# Designing a minibinder for a gamma-glutamylcyclotransferase family protein

The surface this binder covers is a mix of helices, loops and a little strand, rich in aromatic side chains and dotted with acidic ones. It belongs to a gamma-glutamylcyclotransferase family protein from Rhodohalobacter, possibly one domain of it. All structures and binding effects here come from computation, not experiment.

Target: MDKTCDYIFVYGSLRSEFDSPVKSVLQDHAEFIGKATFQGKLYMIEWYPGVIESDDSSDKVIGEVYQIKNQKVLLSQLDQYEGCSSHDPEPHEFIRRVKSVLLESGEKIRAWIYLFDQAVSDKERIFSGNFLHR

Starting binder, 91 residues: MSLASKMRELLKKHGEDAEGIGLYMILLEDSWYLIVVKDGIVRFYDNNLNLLLEIPESELEELLEKLRKRGAKISGVIADDPSEMAKFASI

In silico complex, binder last:
Amino acid sequence: MDKTCDYIFVYGSLRSEFDSPVKSVLQDHAEFIGKATFQGKLYMIEWYPGVIESDDSSDKVIGEVYQIKNQKVLLSQLDQYEGCSSHDPEPHEFIRRVKSVLLESGEKIRAWIYLFDQAVSDKERIFSGNFLHR
Amino acid sequence: MSLASKMRELLKKHGEDAEGIGLYMILLEDSWYLIVVKDGIVRFYDNNLNLLLEIPESELEELLEKLRKRGAKISGVIADDPSEMAKFASI
């Protein structure tokens, strides 16, 4: 089922100034808009981050929003990178959803986000909500 | 399993410590590929971790150049430090 959305929110490796191969994918197909927060909980899943939703408005995950220029290409490449494309064996660790995020301006926007879709009870929570400053 | 976690599994498969191991992520024609360089051997994998090619390290630059000529985007690190692996973490 195709949904379209002009924005994507990222909270992990794409938030670093490091030269990352997946960063070039984002740079080719999207344009940086600004910092944002998602109402959720950030966990360390083994050695990489994952986010689940939260009903508590004090739970914030810090990330960045990009405006998508070529959604089909970008999401295909990112779904493969996150292991949740249609060709990846189930169950998938991550699912891609459209959720609300809050820009620093105070504007709420709808953005794609990769959410962790497995149990977190045995995972370490990153209470800062910030993968870069844990 | 994400590409990043696939790289971690390959590191475990090829050694107990990451000293001197080269890692490459490759995007070619909308598909991801992985290269592990260890003990003078280059191993080239598809996104499902099927081994596609095994060559001496002396042939690595020729392989990378052939991939670039086909339009590949290539990024690599030496996996001596867990913080380098964070560059390949989930997005």

Each round makes substitutions in the incumbent, the best design so far. Residues belong to the binder unless labelled as the target's.

## Round 1

Q: In the first helix, Leu3 touches target Tyr81, and Arg8 grazes target Trp47. Would alanine in place of Leu3 and valine in place of Arg8 hurt binding?

A: No, they are predicted to help, and this becomes the incumbent. Ala3 keeps the Tyr81 contact on the target, while Val8 packs against target Glu46, Trp47 and Tyr48. A compact, nonpolar side chain may suit those rings, though neither substitution is tested alone.

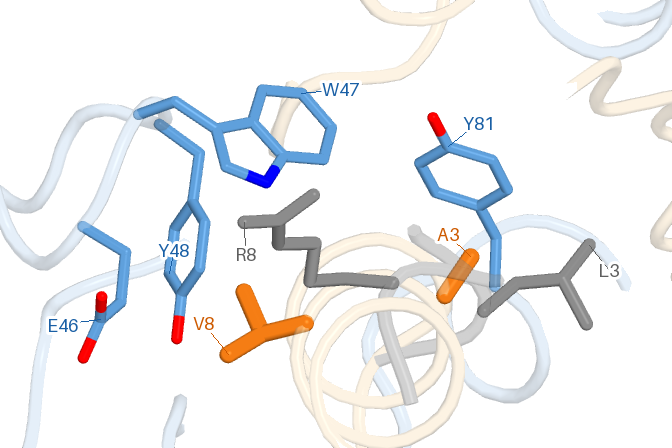
Val8 and Ala3 by target Glu46, Trp47, Tyr48 and Tyr81, with old side chains gray, new ones orange and target residues blue. Only one of the repeated predictions is pictured each time, with dashes for its possible hydrogen bonds; the discussion ignores those that don't recur across predictions.

## Round 2

Q: Lys73, on a strand, forms a salt bridge with target Asp28. Terminal Ile91 nestles among target Leu14, Leu78, Tyr81 and Tyr114. Could asparagine in place of Lys73 and leucine in place of Ile91 tighten the hold?

A: No, the predicted hold is looser. Leu91 keeps the same partners, while Asn73 trades the salt bridge for a hydrogen bond to target Ser24. The lost charge pair or leucine's different branching could be responsible.

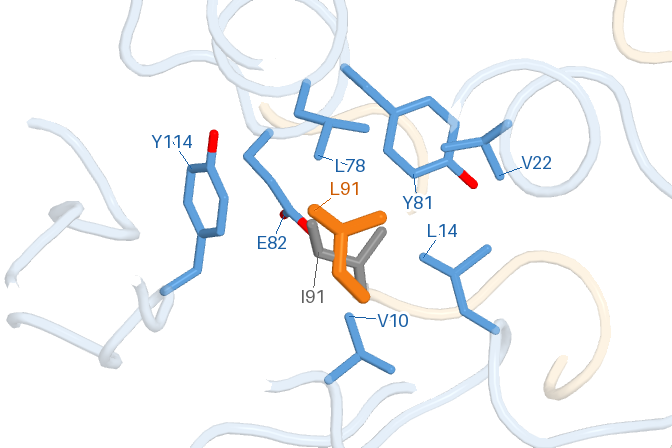
Leucine in place of Ile91, among target Leu14, Leu78, Tyr81 and Tyr114.

## Round 3

Q: Ala3 rests on target Tyr81, and Ser31, on a strand, brushes target Gln80. Would phenylalanine in place of Ala3 and arginine in place of Ser31 make a stronger or weaker candidate?

A: Neither; the prediction is about equivalent, so the incumbent stays. The larger side chains find no new partners.

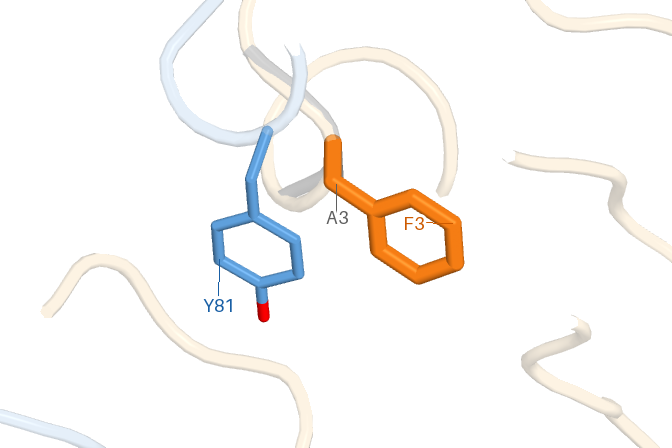
Phenylalanine in place of Ala3, beside target Tyr81.

## Round 4

Q: Ala4, in the first helix, sits against target Trp47 and Tyr48. Would phenylalanine in place of Ala4 hurt binding?

A: Yes, it is predicted to hurt badly. The ring also reaches target Tyr81, Glu82 and Phe94, but Ser2 loses its hydrogen bond to target Glu93. The bulk probably unseats the helix.

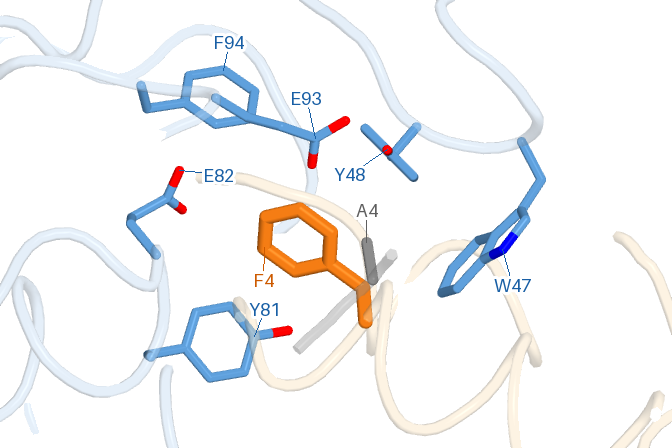
Phenylalanine in place of Ala4, near target Trp47, Tyr48 and Phe94.

## Round 5

Q: Ala86, in the last helix, touches target Phe131. Could serine in place of Ala86 give a tighter hold?

A: No, the modelled hold loosens. Serine keeps the same contact, so the contacts don't explain the drop.

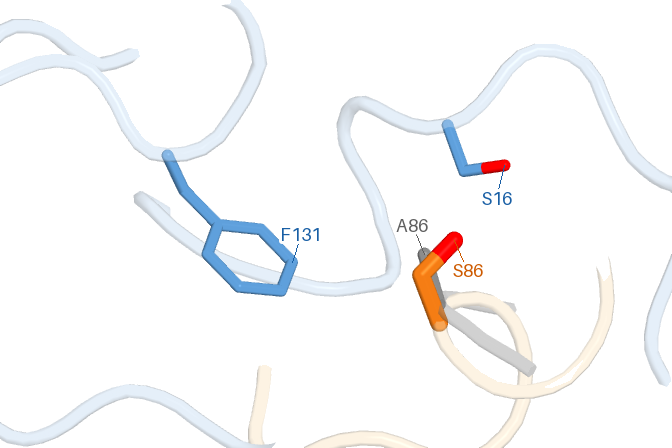
Serine in place of Ala86, near target Ser16 and Phe131.

## Round 6

Q: Val8 meets target Glu46, Trp47 and Tyr48, while the loop residue Asp30 hydrogen-bonds to target Gln77 and Gln80. Would isoleucine in place of Val8 and asparagine in place of Asp30 make a stronger or weaker candidate?

A: Weaker, by prediction. Both keep their partners, leaving it unclear whether the added bulk or the lost charge matters.

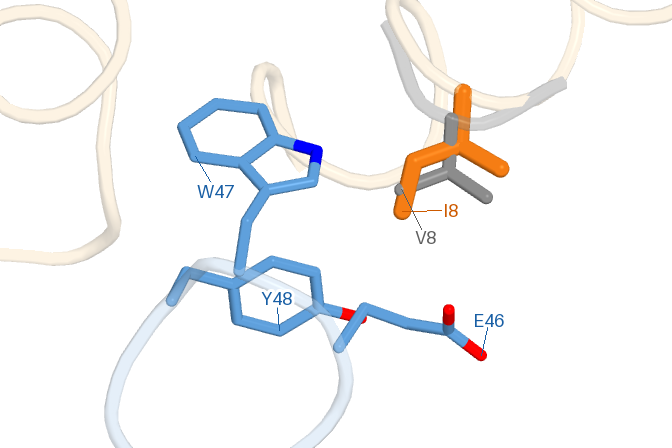
Isoleucine in place of Val8, beside target Glu46, Trp47 and Tyr48.

## Round 7

Q: Ser90, in the tail, lies against target Tyr48 and Phe94 and hydrogen-bonds to target Ser13 and the backbone of target Pro49. Would tryptophan in place of Ser90 hurt binding?

A: Yes, the predicted loss is large. Trp90 gives up those bonds and lies against target Val22 and Tyr81 instead. It is probably too big for serine's niche.

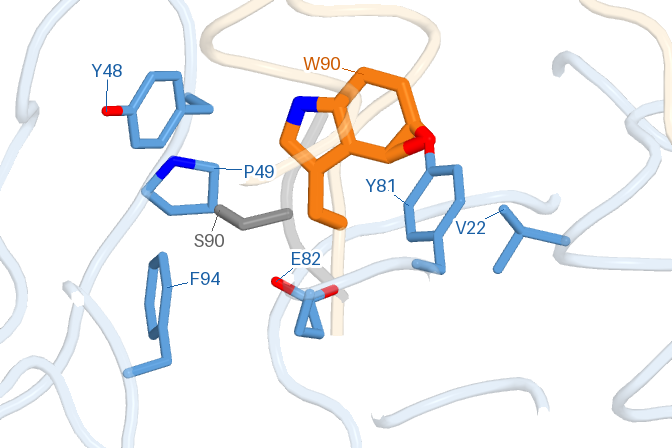
Tryptophan in place of Ser90, with target Val22, Tyr48, Pro49 and Tyr81.

## Round 8

Q: Ser75, on a strand, and Ser90 hydrogen-bond to the target backbone at Asp19 and Pro49, respectively. Could alanine in place of Ser75 and proline in place of Ser90 tighten the hold?

A: No, a far looser hold is expected. Pro90 still fits against target Tyr48 and Phe94, but both hydroxyls and their bonds are gone. Either loss could matter, as could proline's rigidity.

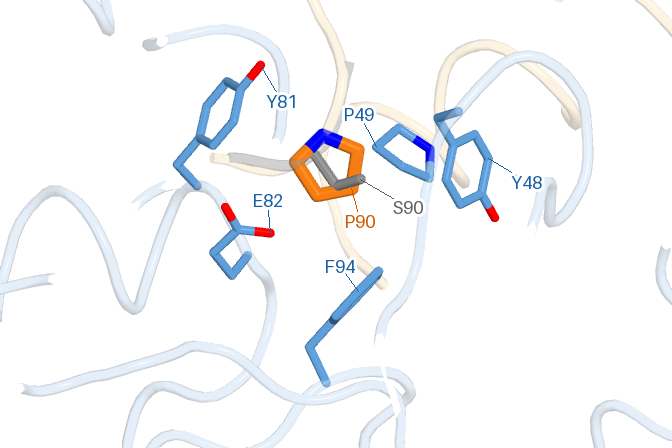
Proline in place of Ser90, near target Tyr48, Pro49 and Phe94.

## Round 9

Q: Trp32, on a strand, covers target Pro21, Val22, Val25, Gln80 and Tyr81. Ala89, in the tail, touches target Trp47, Tyr48 and Phe131. Would histidine in place of Trp32 and leucine in place of Ala89 make a stronger or weaker candidate?

A: Far weaker, the prediction says. The binder has no reliable placement, so new contacts can't be read. Histidine may be too polar for its patch, or leucine too large for its own.

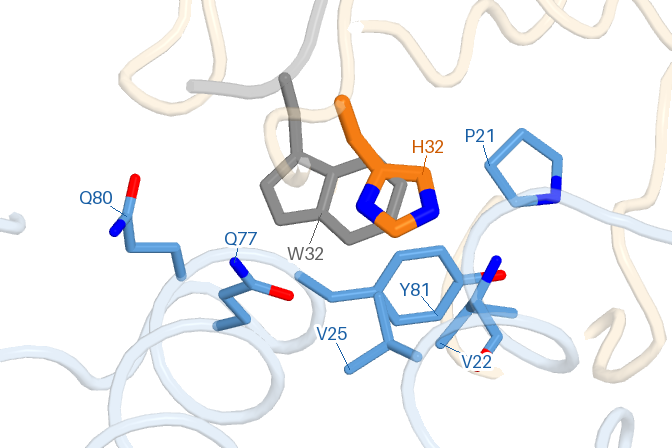
Histidine in place of Trp32, laid onto the earlier pose, near target Pro21, Val22 and Tyr81.

## Round 10

Q: Ala4 and Ala89 both touch target Trp47 and Tyr48. Would glycine in place of Ala4 and serine in place of Ala89 hurt binding?

A: No, little change is predicted, and the incumbent stays. Gly4 only skims the rings, while Ser89 keeps its backbone bonds but leaves target Phe131. Both sites seem to tolerate small residues.

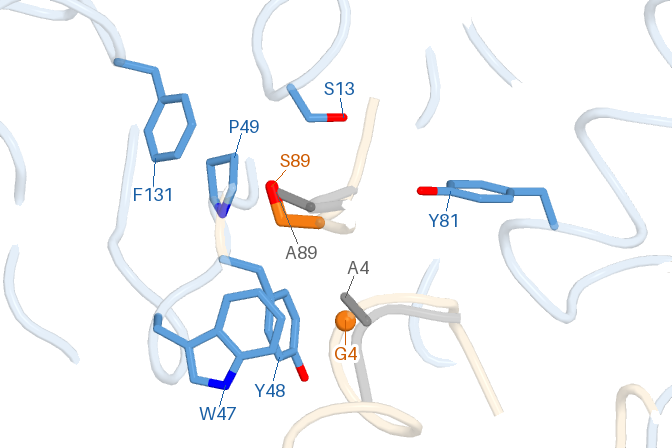
Ser89 and Gly4, near target Ser13, Trp47, Tyr48 and Tyr81.

## Round 11

Q: Lys87, in the last helix, rests on target Phe18 and Ser20. Ala89 sits among aromatic rings, its backbone bonded to target Ser13 and Tyr81. Could serine in place of Lys87 and valine in place of Ala89 tighten the hold?

A: No, the computed hold is looser. Ser87 moves to target Ser13, Trp47 and Phe131, and Val89 keeps only its bond to target Tyr81. The tail seems to shift, perhaps because branched valine fits poorly.

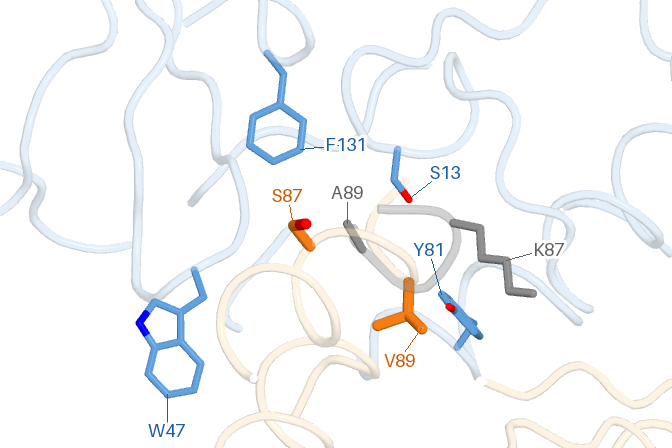
Ser87 and Val89 near target Ser13, Trp47, Tyr81 and Phe131, with the old binder laid onto the new pose.

## Round 12

Q: Ser90 links target Ser13 and Pro49 through hydrogen bonds. Would methionine in place of Ser90 make a stronger or weaker candidate?

A: Much weaker, as modelled. Met90 loses the bond to target Pro49 and reaches target Leu14, Val22, Leu78 and Tyr81, while Trp32 loses several contacts. The greasy side chain apparently rearranges the interface to find room.

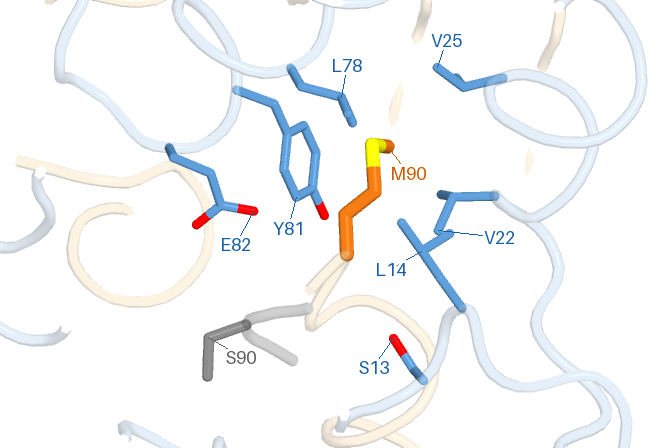
Methionine in place of Ser90 near target Leu14, Val22, Leu78 and Tyr81, with the old binder laid onto the new pose.

## Round 13

Q: Trp32 covers a largely nonpolar patch and hydrogen-bonds to the backbone of target Gln77. Would phenylalanine in place of Trp32 hurt binding?

A: No, it is expected to help, and becomes the incumbent. Phe32 drops that bond but still meets target Val22, Gln80 and Tyr81. Its backbone now bonds to target Gln80, which Asn47 also touches. A smaller nonpolar ring may let the surfaces settle together.

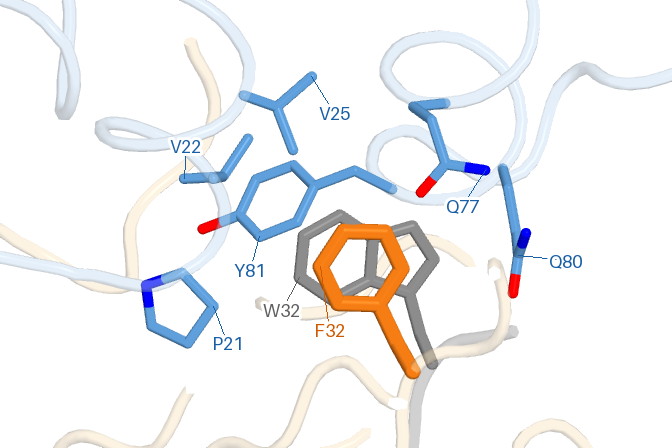
Phenylalanine in place of Trp32, near target Val22, Gln77, Gln80 and Tyr81.

## Round 14

Q: Lys73 pairs with target Asp28, and Ser90 bonds to target Pro49. Could leucine in place of Lys73 and glycine in place of Ser90 tighten the hold?

A: No, the predicted hold is far looser. Leu73 touches only target Pro21, and Gly90 keeps just a backbone bond to target Ser13. Both polar anchors vanish, and either could account for the drop.

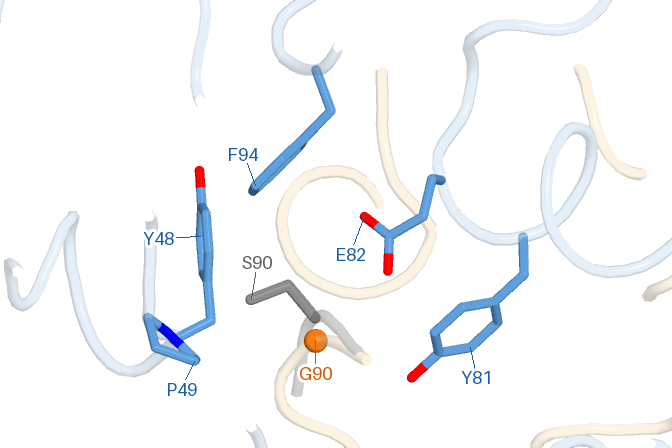
Glycine in place of Ser90, near target Tyr48, Pro49 and Phe94.

## Round 15

Q: In the last helix, Pro82 has no lasting target contact, and Ala86 touches target Phe131. Would leucine in place of Pro82 and serine in place of Ala86 make a stronger or weaker candidate?

A: Stronger, by prediction, and this becomes the incumbent. Contacts are unchanged and don't explain the gain. Ser86 fared worse alone, so Leu82 may help, perhaps through the helix's shape, but Phe32 has also arrived since then.

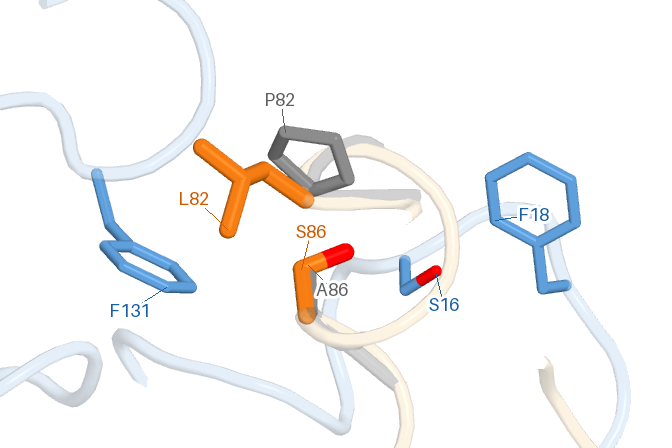
Ser86 and Leu82, with target Ser16, Phe18 and Phe131.

## Round 16

Q: Ala4 touches target Trp47 and Tyr48, and Asp30 bonds to target Gln77 and Gln80. Would proline in place of Ala4 and histidine in place of Asp30 hurt binding?

A: Yes, they are predicted to hurt badly. Both keep their partners, but Lys73 loses its salt bridge, and Glu84 and Lys87 lose contacts. Proline may distort the first helix, though histidine could share the blame.

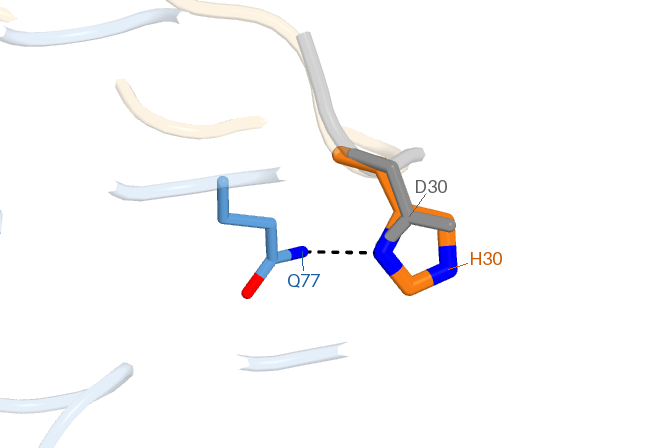
Histidine in place of Asp30, beside target Gln77.

## What this target wants

The best design comes from round 15 and carries Ala3, Val8, Phe32, Leu82 and Ser86. Its modelled interface is confident, and it is predicted to bind far better than the start.

Final binder: MSAASKMVELLKKHGEDAEGIGLYMILLEDSFYLIVVKDGIVRFYDNNLNLLLEIPESELEELLEKLRKRGAKISGVIADDLSEMSKFASI

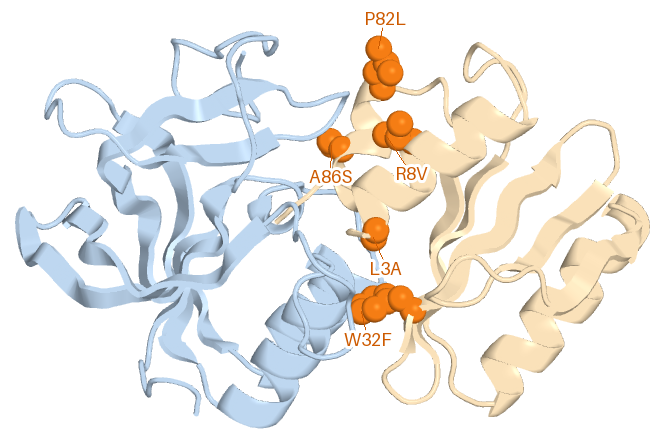
The final complex, with the target pale blue, the binder pale orange and changed side chains as orange spheres.

The predictions favor a closely fitted tail: a small residue at 89, Ser90 bonded to the backbone of target Pro49, and Ile91 in its nonpolar pocket. Every variant replacing Ser90 fares far worse, even when it gains greasy contacts.

Against target Trp47 and Tyr48, they favor a small residue at 4 and compact valine at 8, while position 3 tolerates different sizes. At 32, phenylalanine beats tryptophan. Lys73, Asp30 and Ser75 look worth keeping as polar anchors, although each was only changed alongside another residue.

Above all, the predictions argue against bulk at 4 and 90, and more tentatively against larger residues at 89 or proline in the first helix.